Shaping a nanobody against a bacterial PIN domain nuclease

How does a binder cover a surface where greasy side chains lie among charged groups and exposed backbone? It has to shield the nonpolar parts from water while replacing the hydrogen bonds that the polar parts give up. A largely helical site on a PIN domain nuclease from a bacterial toxin-antitoxin system poses this problem, and the binder here is a nanobody.

Target sequence: MKLLLDTHALLWWLDGDERLPEPCRELIGGEGNIVLVSAASAWEITTKARLGKLPGAVAVAADFRKCLATQDFTPLAISLDHAVRAGNLPGPHRDPFDRMLIAQSQAEGVPLISNETLFDQYGIRRVW

Starting nanobody: QLQLVESGGGLVQPGGSLRLSCEASGFSISRREMYWYRQAPGKQRELVAFIFNAFNIKYADSVKGRFTISRDNAKNTVYLQMNSLRPEDTAIYYCVTRKAGSPTSPDYWGKGTPVTVSS

Predicted structure:
Amino acid sequence: MKLLLDTHALLWWLDGDERLPEPCRELIGGEGNIVLVSAASAWEITTKARLGKLPGAVAVAADFRKCLATQDFTPLAISLDHAVRAGNLPGPHRDPFDRMLIAQSQAEGVPLISNETLFDQYGIRRVW
Amino acid sequence: QLQLVESGGGLVQPGGSLRLSCEASGFSISRREMYWYRQAPGKQRELVAFIFNAFNIKYADSVKGRFTISRDNAKNTVYLQMNSLRPEDTAIYYCVTRKAGSPTSPDYWGKGTPVTVSS
């Protein structure tokens, strides 16, 4: 199956962090599963690392493409349809990176691995 | 069927080096926890090295600075570079894998490769 990681799920996976629940780890590590990582997460990680807001992610930010390749993760580009959809999302959620992940989950028809319960209001398949 | 085949063991003098290889088949190592364990005669198995990815590598205190774990996903192979070998490193070395963060996932063990360090 295909699945999309939110930014924290990606970072917790790479760290082996227990905040990523076992069912999520089984999906991400599952043979034959296609694990998508959005360009939005690359943008968020590199931005926040540069601003000093994610010091543990500096190595990931330094070579994001190699990081994905060594995990056999598939990069997901941001399309115009994704961008229009993200901008038009209803409700008050303001984080542009989160809005993009929601929009991509909708457009690509894939579950989003995320602990953000606020995403449930958008009718996506959220897994946690 | 999951298989792990270790190679590269042998007899070496103290201070010498060996490179162990573990080739996996039936699964991809990319998203797996990969381990080297060793067992000396009359002793319990002990963890030697662990790799999940380039950002998550651990070593037993007794081998830090002397041993290096690495992997090559294209060859589906994990390596253990063992430098500055000592007689107390004499053991059978096992490659082990399991699914990340799954306590119910069975461990899969290779057959082991013997390493002897003696003058």
């Amino acid at each position: 199956m295909k699945l999309l990681l939110d930014t924290h799920a990606l970072l917790w996976w790479l760290d082996g962090d227990e905040r990523l629940p076992e069912p999520c780890r089984e999906l991400i590590g599952g043979e034959g599963n296609i694990v998508l990582v959005s360009a939005a997460s690359a943008w968020e990680i590199t931005t926040k690392a540069r601003l000093g807001k994610l010091p543990g992610a500096v190595a990931v930010a330094a070579d994001f493409r190699k990081c994905l390749a060594t995990q056999d993760f598939t990069p997901l580009a941001i399309s115009l349809d994704h961008a229009v959809r993200a901008g038009n999302l209803p409700g008050p959620h303001r984080d542009p990176f989160d809005r993009m992940l929601i929009a991509q989950s909708q457009a690509e028809g894939v579950p989003l691995i995320s602990n953000e319960t606020l995403f449930d209001q958008y009718g996506i398949r959220r897994v946690w | 069927q999951l298989q792990l085949v270790e190679s590269g063991g042998g007899l070496v003098q103290p201070g010498g080096s060996l490179r162990l290889s573990c080739e996996a088949s039936g699964f991809s190592i990319s998203r797996r926890e990969m381990y080297w364990y060793r067992q000396a005669p009359g002793k319990q198995r002990e963890l030697v090295a662990f790799i999940f990815n380039a950002f998550n590598i651990k070593y037993a205190d007794s081998v830090k600075g002397r041993f290096t774990i690495s992997r090559d996903n294209a060859k589906n192979t994990v390596y253990l570079q063992m430098n500055s070998l000592r007689p107390e490193d004499t053991a059978i070395y096992y490659c082990v894998t399991r699914k990340a963060g799954s306590p119910t996932s069975p461990d899969y063990w290779g057959k082991g490769t013997p390493v002897t360090v003696s003058s």

The structures and binding outcomes described here are all computational predictions, not experimental measurements. Residues are numbered sequentially along each chain, without an antibody numbering scheme. Each mutant is compared with the parent sequence, meaning the best design so far.

We begin in the nanobody's second binding loop, CDR2, with N53V. The original asparagine hydrogen bonds to the backbone of target L14. The mutant ranks lower. Valine rests against target Q71 but cannot make that bond, and although binder S30 and R31 gain contacts with Q71, framework R71 loses its bond to target T70. The added contacts apparently do not repay the lost ones.

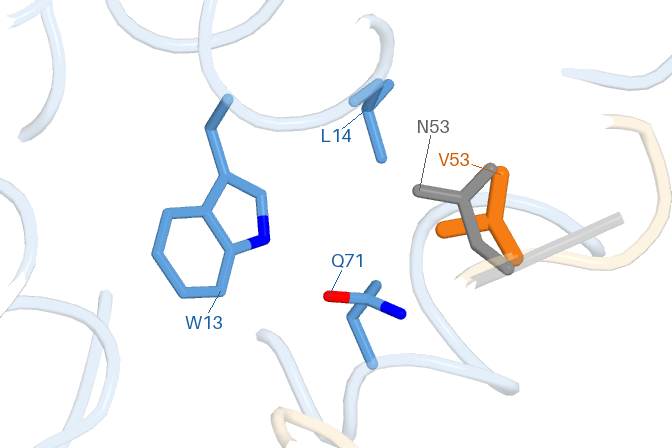
N53V beside target W13, L14 and Q71, with the old side chain gray, the new one orange and target residues blue. Only one of the repeated predictions is pictured each time, with dashes for its possible hydrogen bonds; the text goes by what most predictions agree on, which may be fewer bonds.

In CDR1, S28T changes a serine whose backbone hydrogen bonds to target E31. Predicted affinity is about the same, so serine stays. Threonine adds a side-chain bond to E31, and binder S30 picks up contacts with target Q71 and D72. A new hydrogen bond may be worth little when it merely replaces one with water.

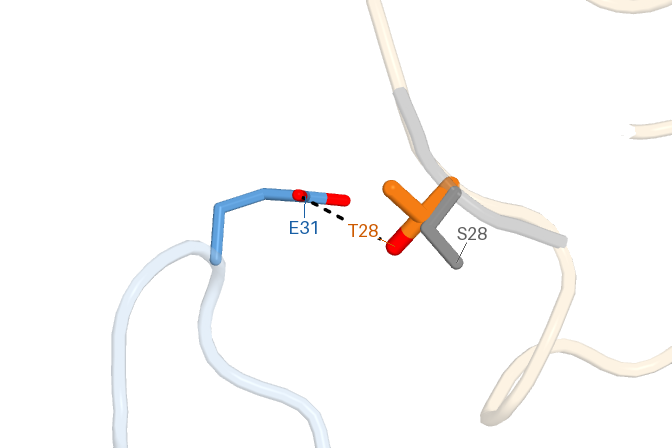
S28T with target E31.

F55I replaces a CDR2 phenylalanine that lies against target A59, V60 and C67. The result is a predicted gain, and I55 enters the parent sequence. Isoleucine keeps only the A59 contact, but the backbones of binder S30 and F52 now bond to target Q71. A smaller hydrophobic side chain may let the neighboring backbone settle more favorably.

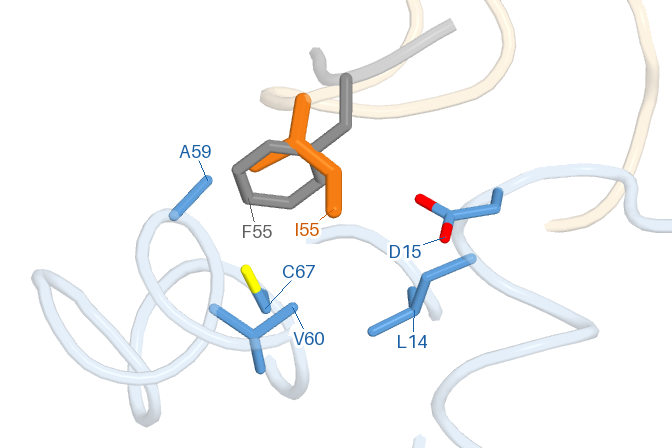
F55I among target L14, D15, A59, V60 and C67.

N53D puts an acid in place of the amide that bonds to the backbone of target L14. Predicted affinity decreases sharply, and the model cannot place the nanobody reliably. Aspartate resembles asparagine in shape, but its charged side chain cannot donate a hydrogen bond. If the partner is a backbone carbonyl, as seems likely, two acceptors would face each other.

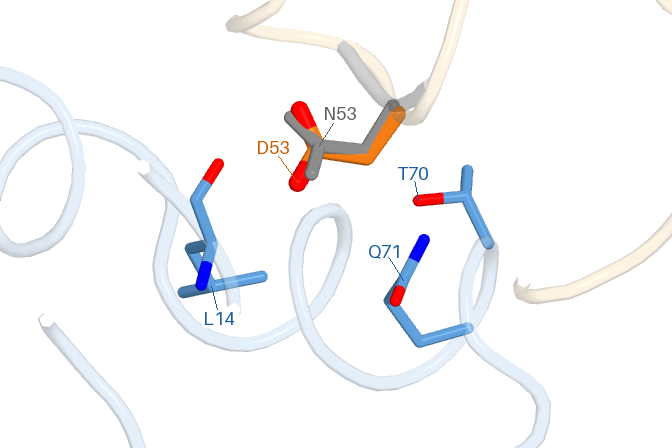
N53D overlaid on the parent's pose, with target L14, T70 and Q71.

In CDR3, S102A removes a hydroxyl that bonds to target E22. The mutant ranks about level with the parent sequence and is not kept. Alanine only grazes E22, which suggests that this hydrogen bond contributes little.

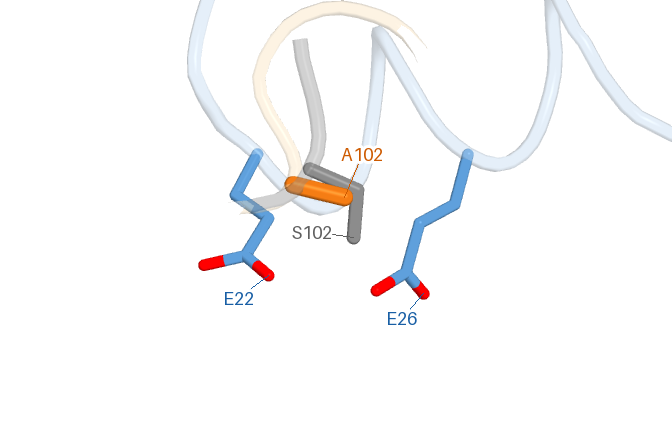
S102A near target E22 and E26.

R31H alters a CDR1 arginine that fits against target W13, G29, V35 and F73 and hydrogen bonds to the backbones of I28, N33, Q71 and D72. A large predicted loss follows, with no dependable binding geometry. Histidine is probably too short, and has too few donors, to replace a side chain that reaches past nonpolar groups to several backbone oxygens.

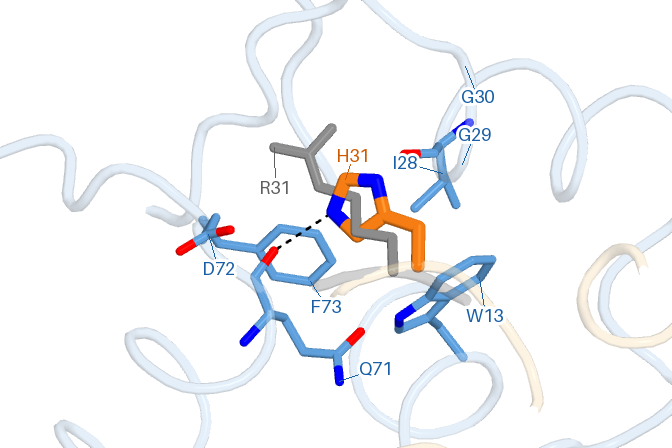
R31H with target W13, I28, G29, G30, Q71, D72 and F73.

T104K exchanges a CDR3 threonine, hydrogen bonded to target E22, for lysine. Predicted binding is essentially unchanged, and threonine remains. Lysine makes only glancing contact with E22 despite their opposite charges, perhaps because both groups are well served by water.

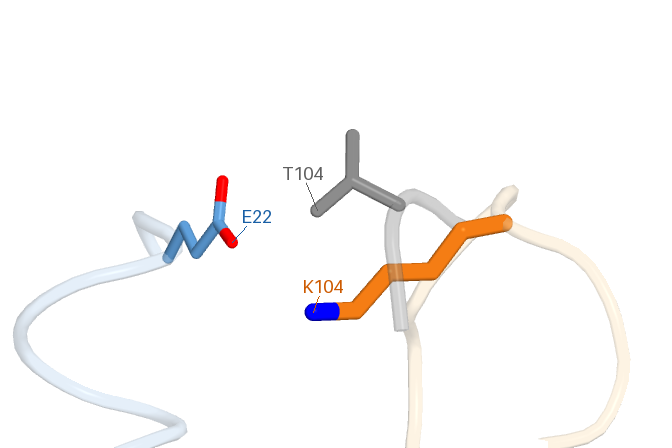
T104K and target E22, with the parent overlaid on the mutant's pose.

Back in CDR2, A54I enlarges an alanine that only brushes target K66 and T70. This mutation is predicted to improve binding and joins F55I in the parent sequence. Isoleucine lies across target D63, K66, C67 and T70, and likely fills space that alanine leaves open. Even charged and polar residues have carbon atoms for a hydrophobic neighbor to cover.

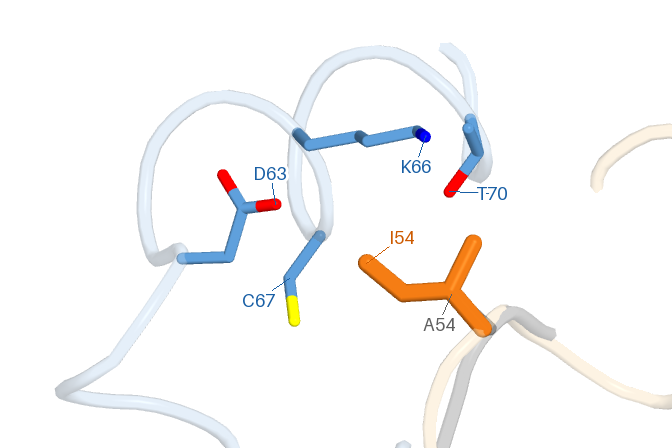
A54I against target D63, K66, C67 and T70.

N53V is now made in this background, where the asparagine bonds to the backbone of target L14 and also touches L14 and Q71. The mutant ranks far lower. Valine preserves the packing without the bond. Binder N56 and R71 also lose their bonds to the backbones of target L14 and T70, respectively, and binder I54 leaves T70. Packing alone seems insufficient at position 53.

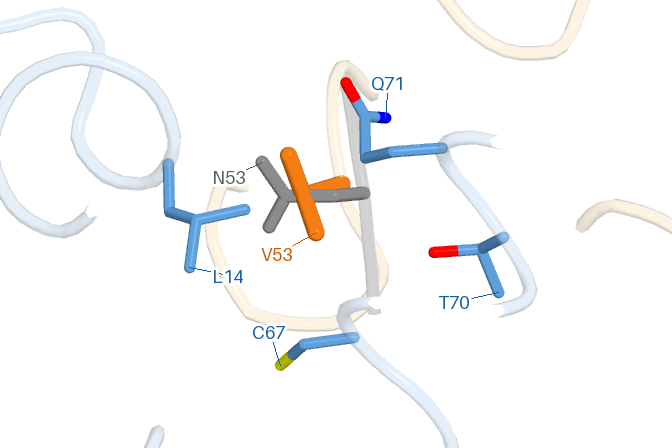
N53V with target L14, C67, T70 and Q71.

S30A trims a CDR1 serine that touches target Q71 and bonds to it through its own backbone. The prediction hardly moves, so the parent sequence stands. Alanine retains both contacts, as one would expect if neither needs the hydroxyl.

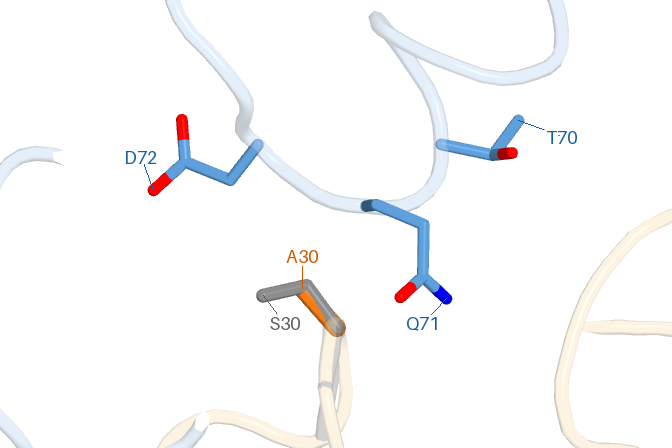
S30A beside target T70, Q71 and D72.

A100I lengthens a CDR3 alanine that sits against target W13. Predicted affinity holds steady, and the mutation is not carried forward. Isoleucine contacts target R25 and G29 instead, while binder P103 meets target E22 and binder S102 loses its bond there. The loop appears to trade one set of contacts for another of similar value.

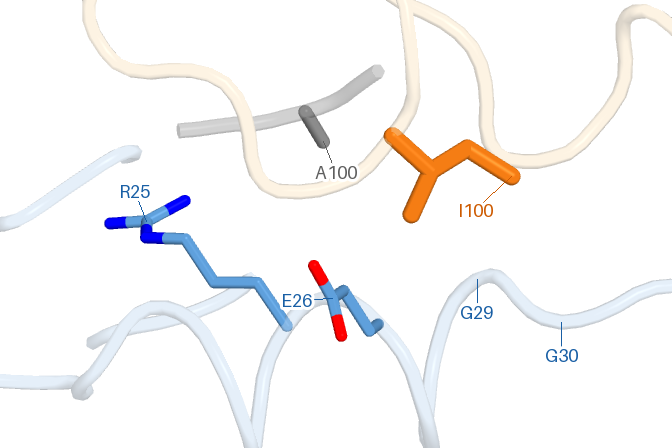
A100I with target R25, E26, G29 and G30, the parent overlaid on the mutant's pose.

I55F restores the original phenylalanine where isoleucine touches target A59, this time next to binder I54. The predicted loss is large. The ring regains target V60 and C67, but binder I54 loses C67, and target Q71 loses both its bond to binder F52 and its packing with N53. The ring may compete with I54 for room and displace the loop, so a side chain is best judged together with its neighbors.

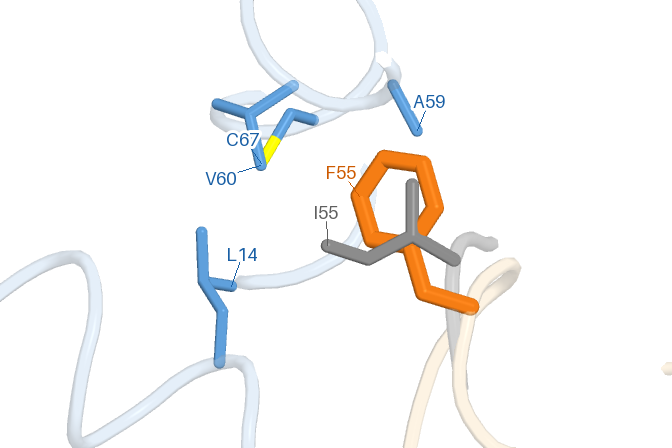
I55F among target L14, A59, V60 and C67.

With N53L, leucine replaces the asparagine that touches target L14 and Q71 and bonds to the L14 backbone. This is predicted to impair binding severely, and no trustworthy pose emerges to inspect. Leucine is close to asparagine in size but, like valine, has no side-chain donor, which is a plausible cause.

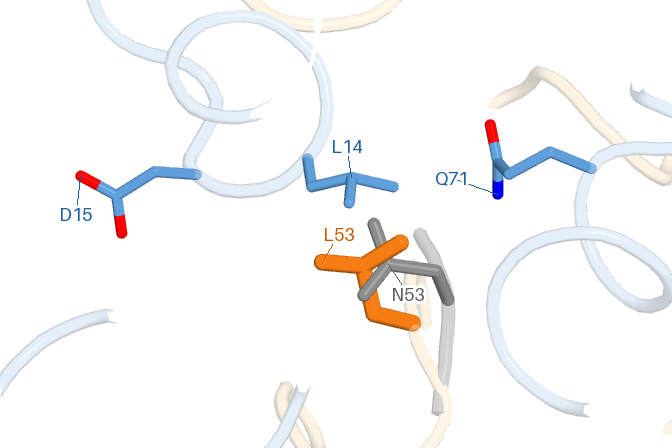
N53L near target L14, D15 and Q71.

R31Y substitutes tyrosine for the arginine that bonds to the backbones of target I28, N33, Q71 and D72 and lies against target W13, G29, V35 and F73. The mutant ranks much lower, and its placement is uncertain. An aromatic ring might suit those nonpolar neighbors, but one hydroxyl presumably cannot reproduce arginine's spread of hydrogen bonds.

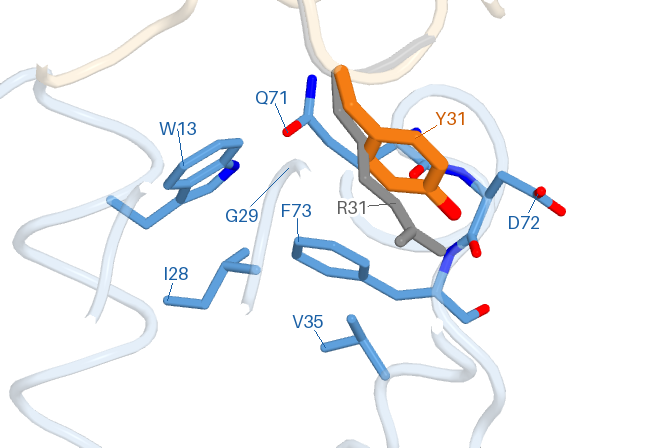
R31Y overlaid on the parent's pose, with target W13, I28, G29, V35, Q71, D72 and F73.

N56M changes a CDR2 asparagine that, in the current parent sequence, bonds to the backbone of target L14. Predicted affinity decreases. Methionine leans on target D15 and gives up the hydrogen bond. A nonpolar chain is probably a poor match for this edge of backbone and acid.

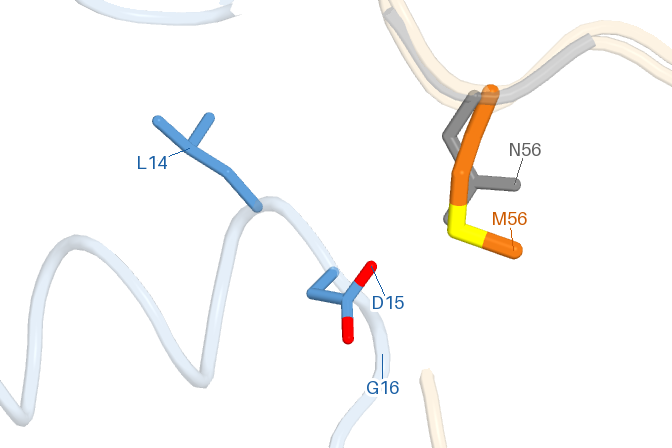
N56M beside target L14, D15 and G16.

I54F puts a ring where isoleucine covers target D63, K66, C67 and T70. The outcome is a predicted loss. Phenylalanine keeps all but T70, while binder N53 parts from target Q71 and binder N56 loses its bond to target L14. Shape seems to matter here, with a branched chain fitting better than either a methyl group or a broad ring.

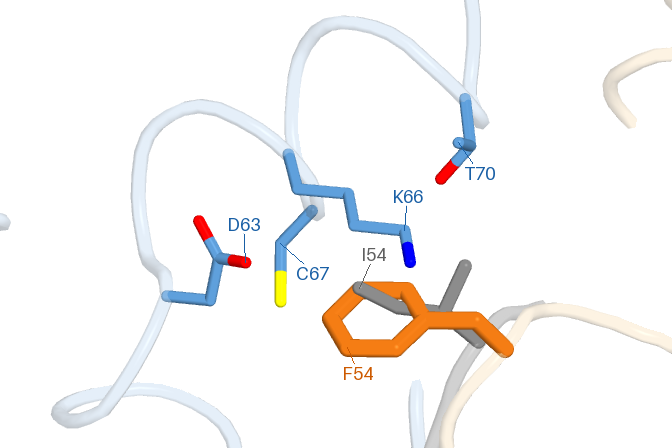
I54F with target D63, K66, C67 and T70.

G101A adds a methyl group to a CDR3 glycine that scarcely reaches target R25. The mutant ranks alongside the parent sequence, which keeps glycine. The alanine backbone hydrogen bonds to R25, and the contacts do not explain why this brings no benefit.

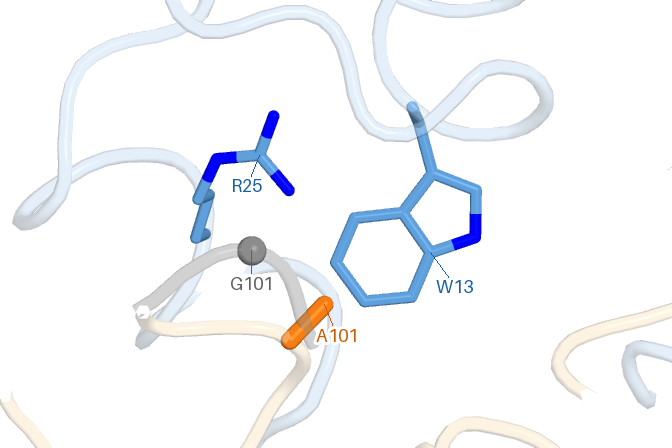
G101A near target W13 and R25.

N53S shortens the asparagine that bonds to the backbone of target L14 and rests against L14 and Q71. Predicted affinity increases, and the mutation is kept. Serine retains the bond and the packing with L14, although its Q71 contact and the bond from binder N56 to L14 disappear. Its hydroxyl may supply the needed donor in less space, but the contacts alone do not account for the gain.

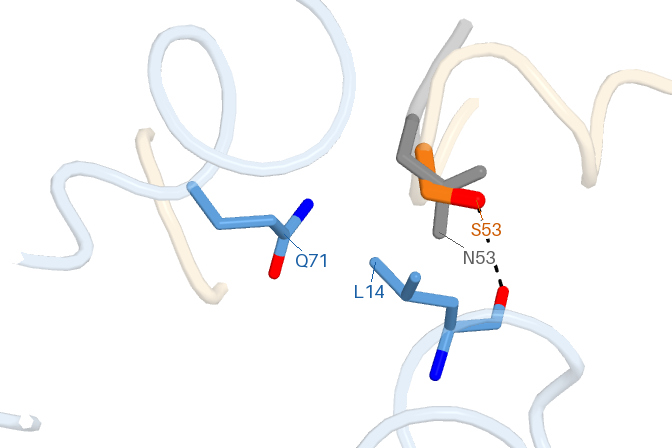
N53S with target L14 and Q71.

The best design combines N53S, A54I and F55I, three adjacent mutations in CDR2. It ranks far higher than the starting nanobody, and its interface is predicted with confidence.

Final sequence: QLQLVESGGGLVQPGGSLRLSCEASGFSISRREMYWYRQAPGKQRELVAFIFSIINIKYADSVKGRFTISRDNAKNTVYLQMNSLRPEDTAIYYCVTRKAGSPTSPDYWGKGTPVTVSS

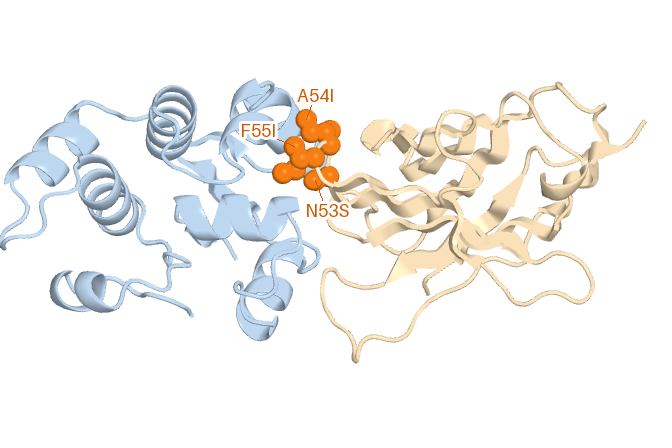
The whole final complex, with the target pale blue, the binder pale orange and the side chains changed by N53S, A54I and F55I as orange spheres.

The predictions favor a binder that offers hydrogen bond donors to this target's backbone and surrounds them with closely fitted hydrophobic groups. In CDR1, that means arginine at 31, which neither histidine nor tyrosine replaces. In CDR2, position 53 prefers a small, neutral donor, serine ahead of asparagine, and position 56 prefers asparagine to methionine. Between them, isoleucine at 54 covers target K66, C67 and T70, and isoleucine at 55 covers target L14, D15, A59 and V60. Binder F52 and framework R71 and N73 also contact the target, though no mutant tests their importance.

The substitutions to avoid are acidic or purely nonpolar side chains at 53 and phenylalanine at 54 or 55. Those tried at 28, at 30 and in CDR3 make little predicted difference, so the modelled interface responds most to keeping R31 and fitting CDR2 to the site.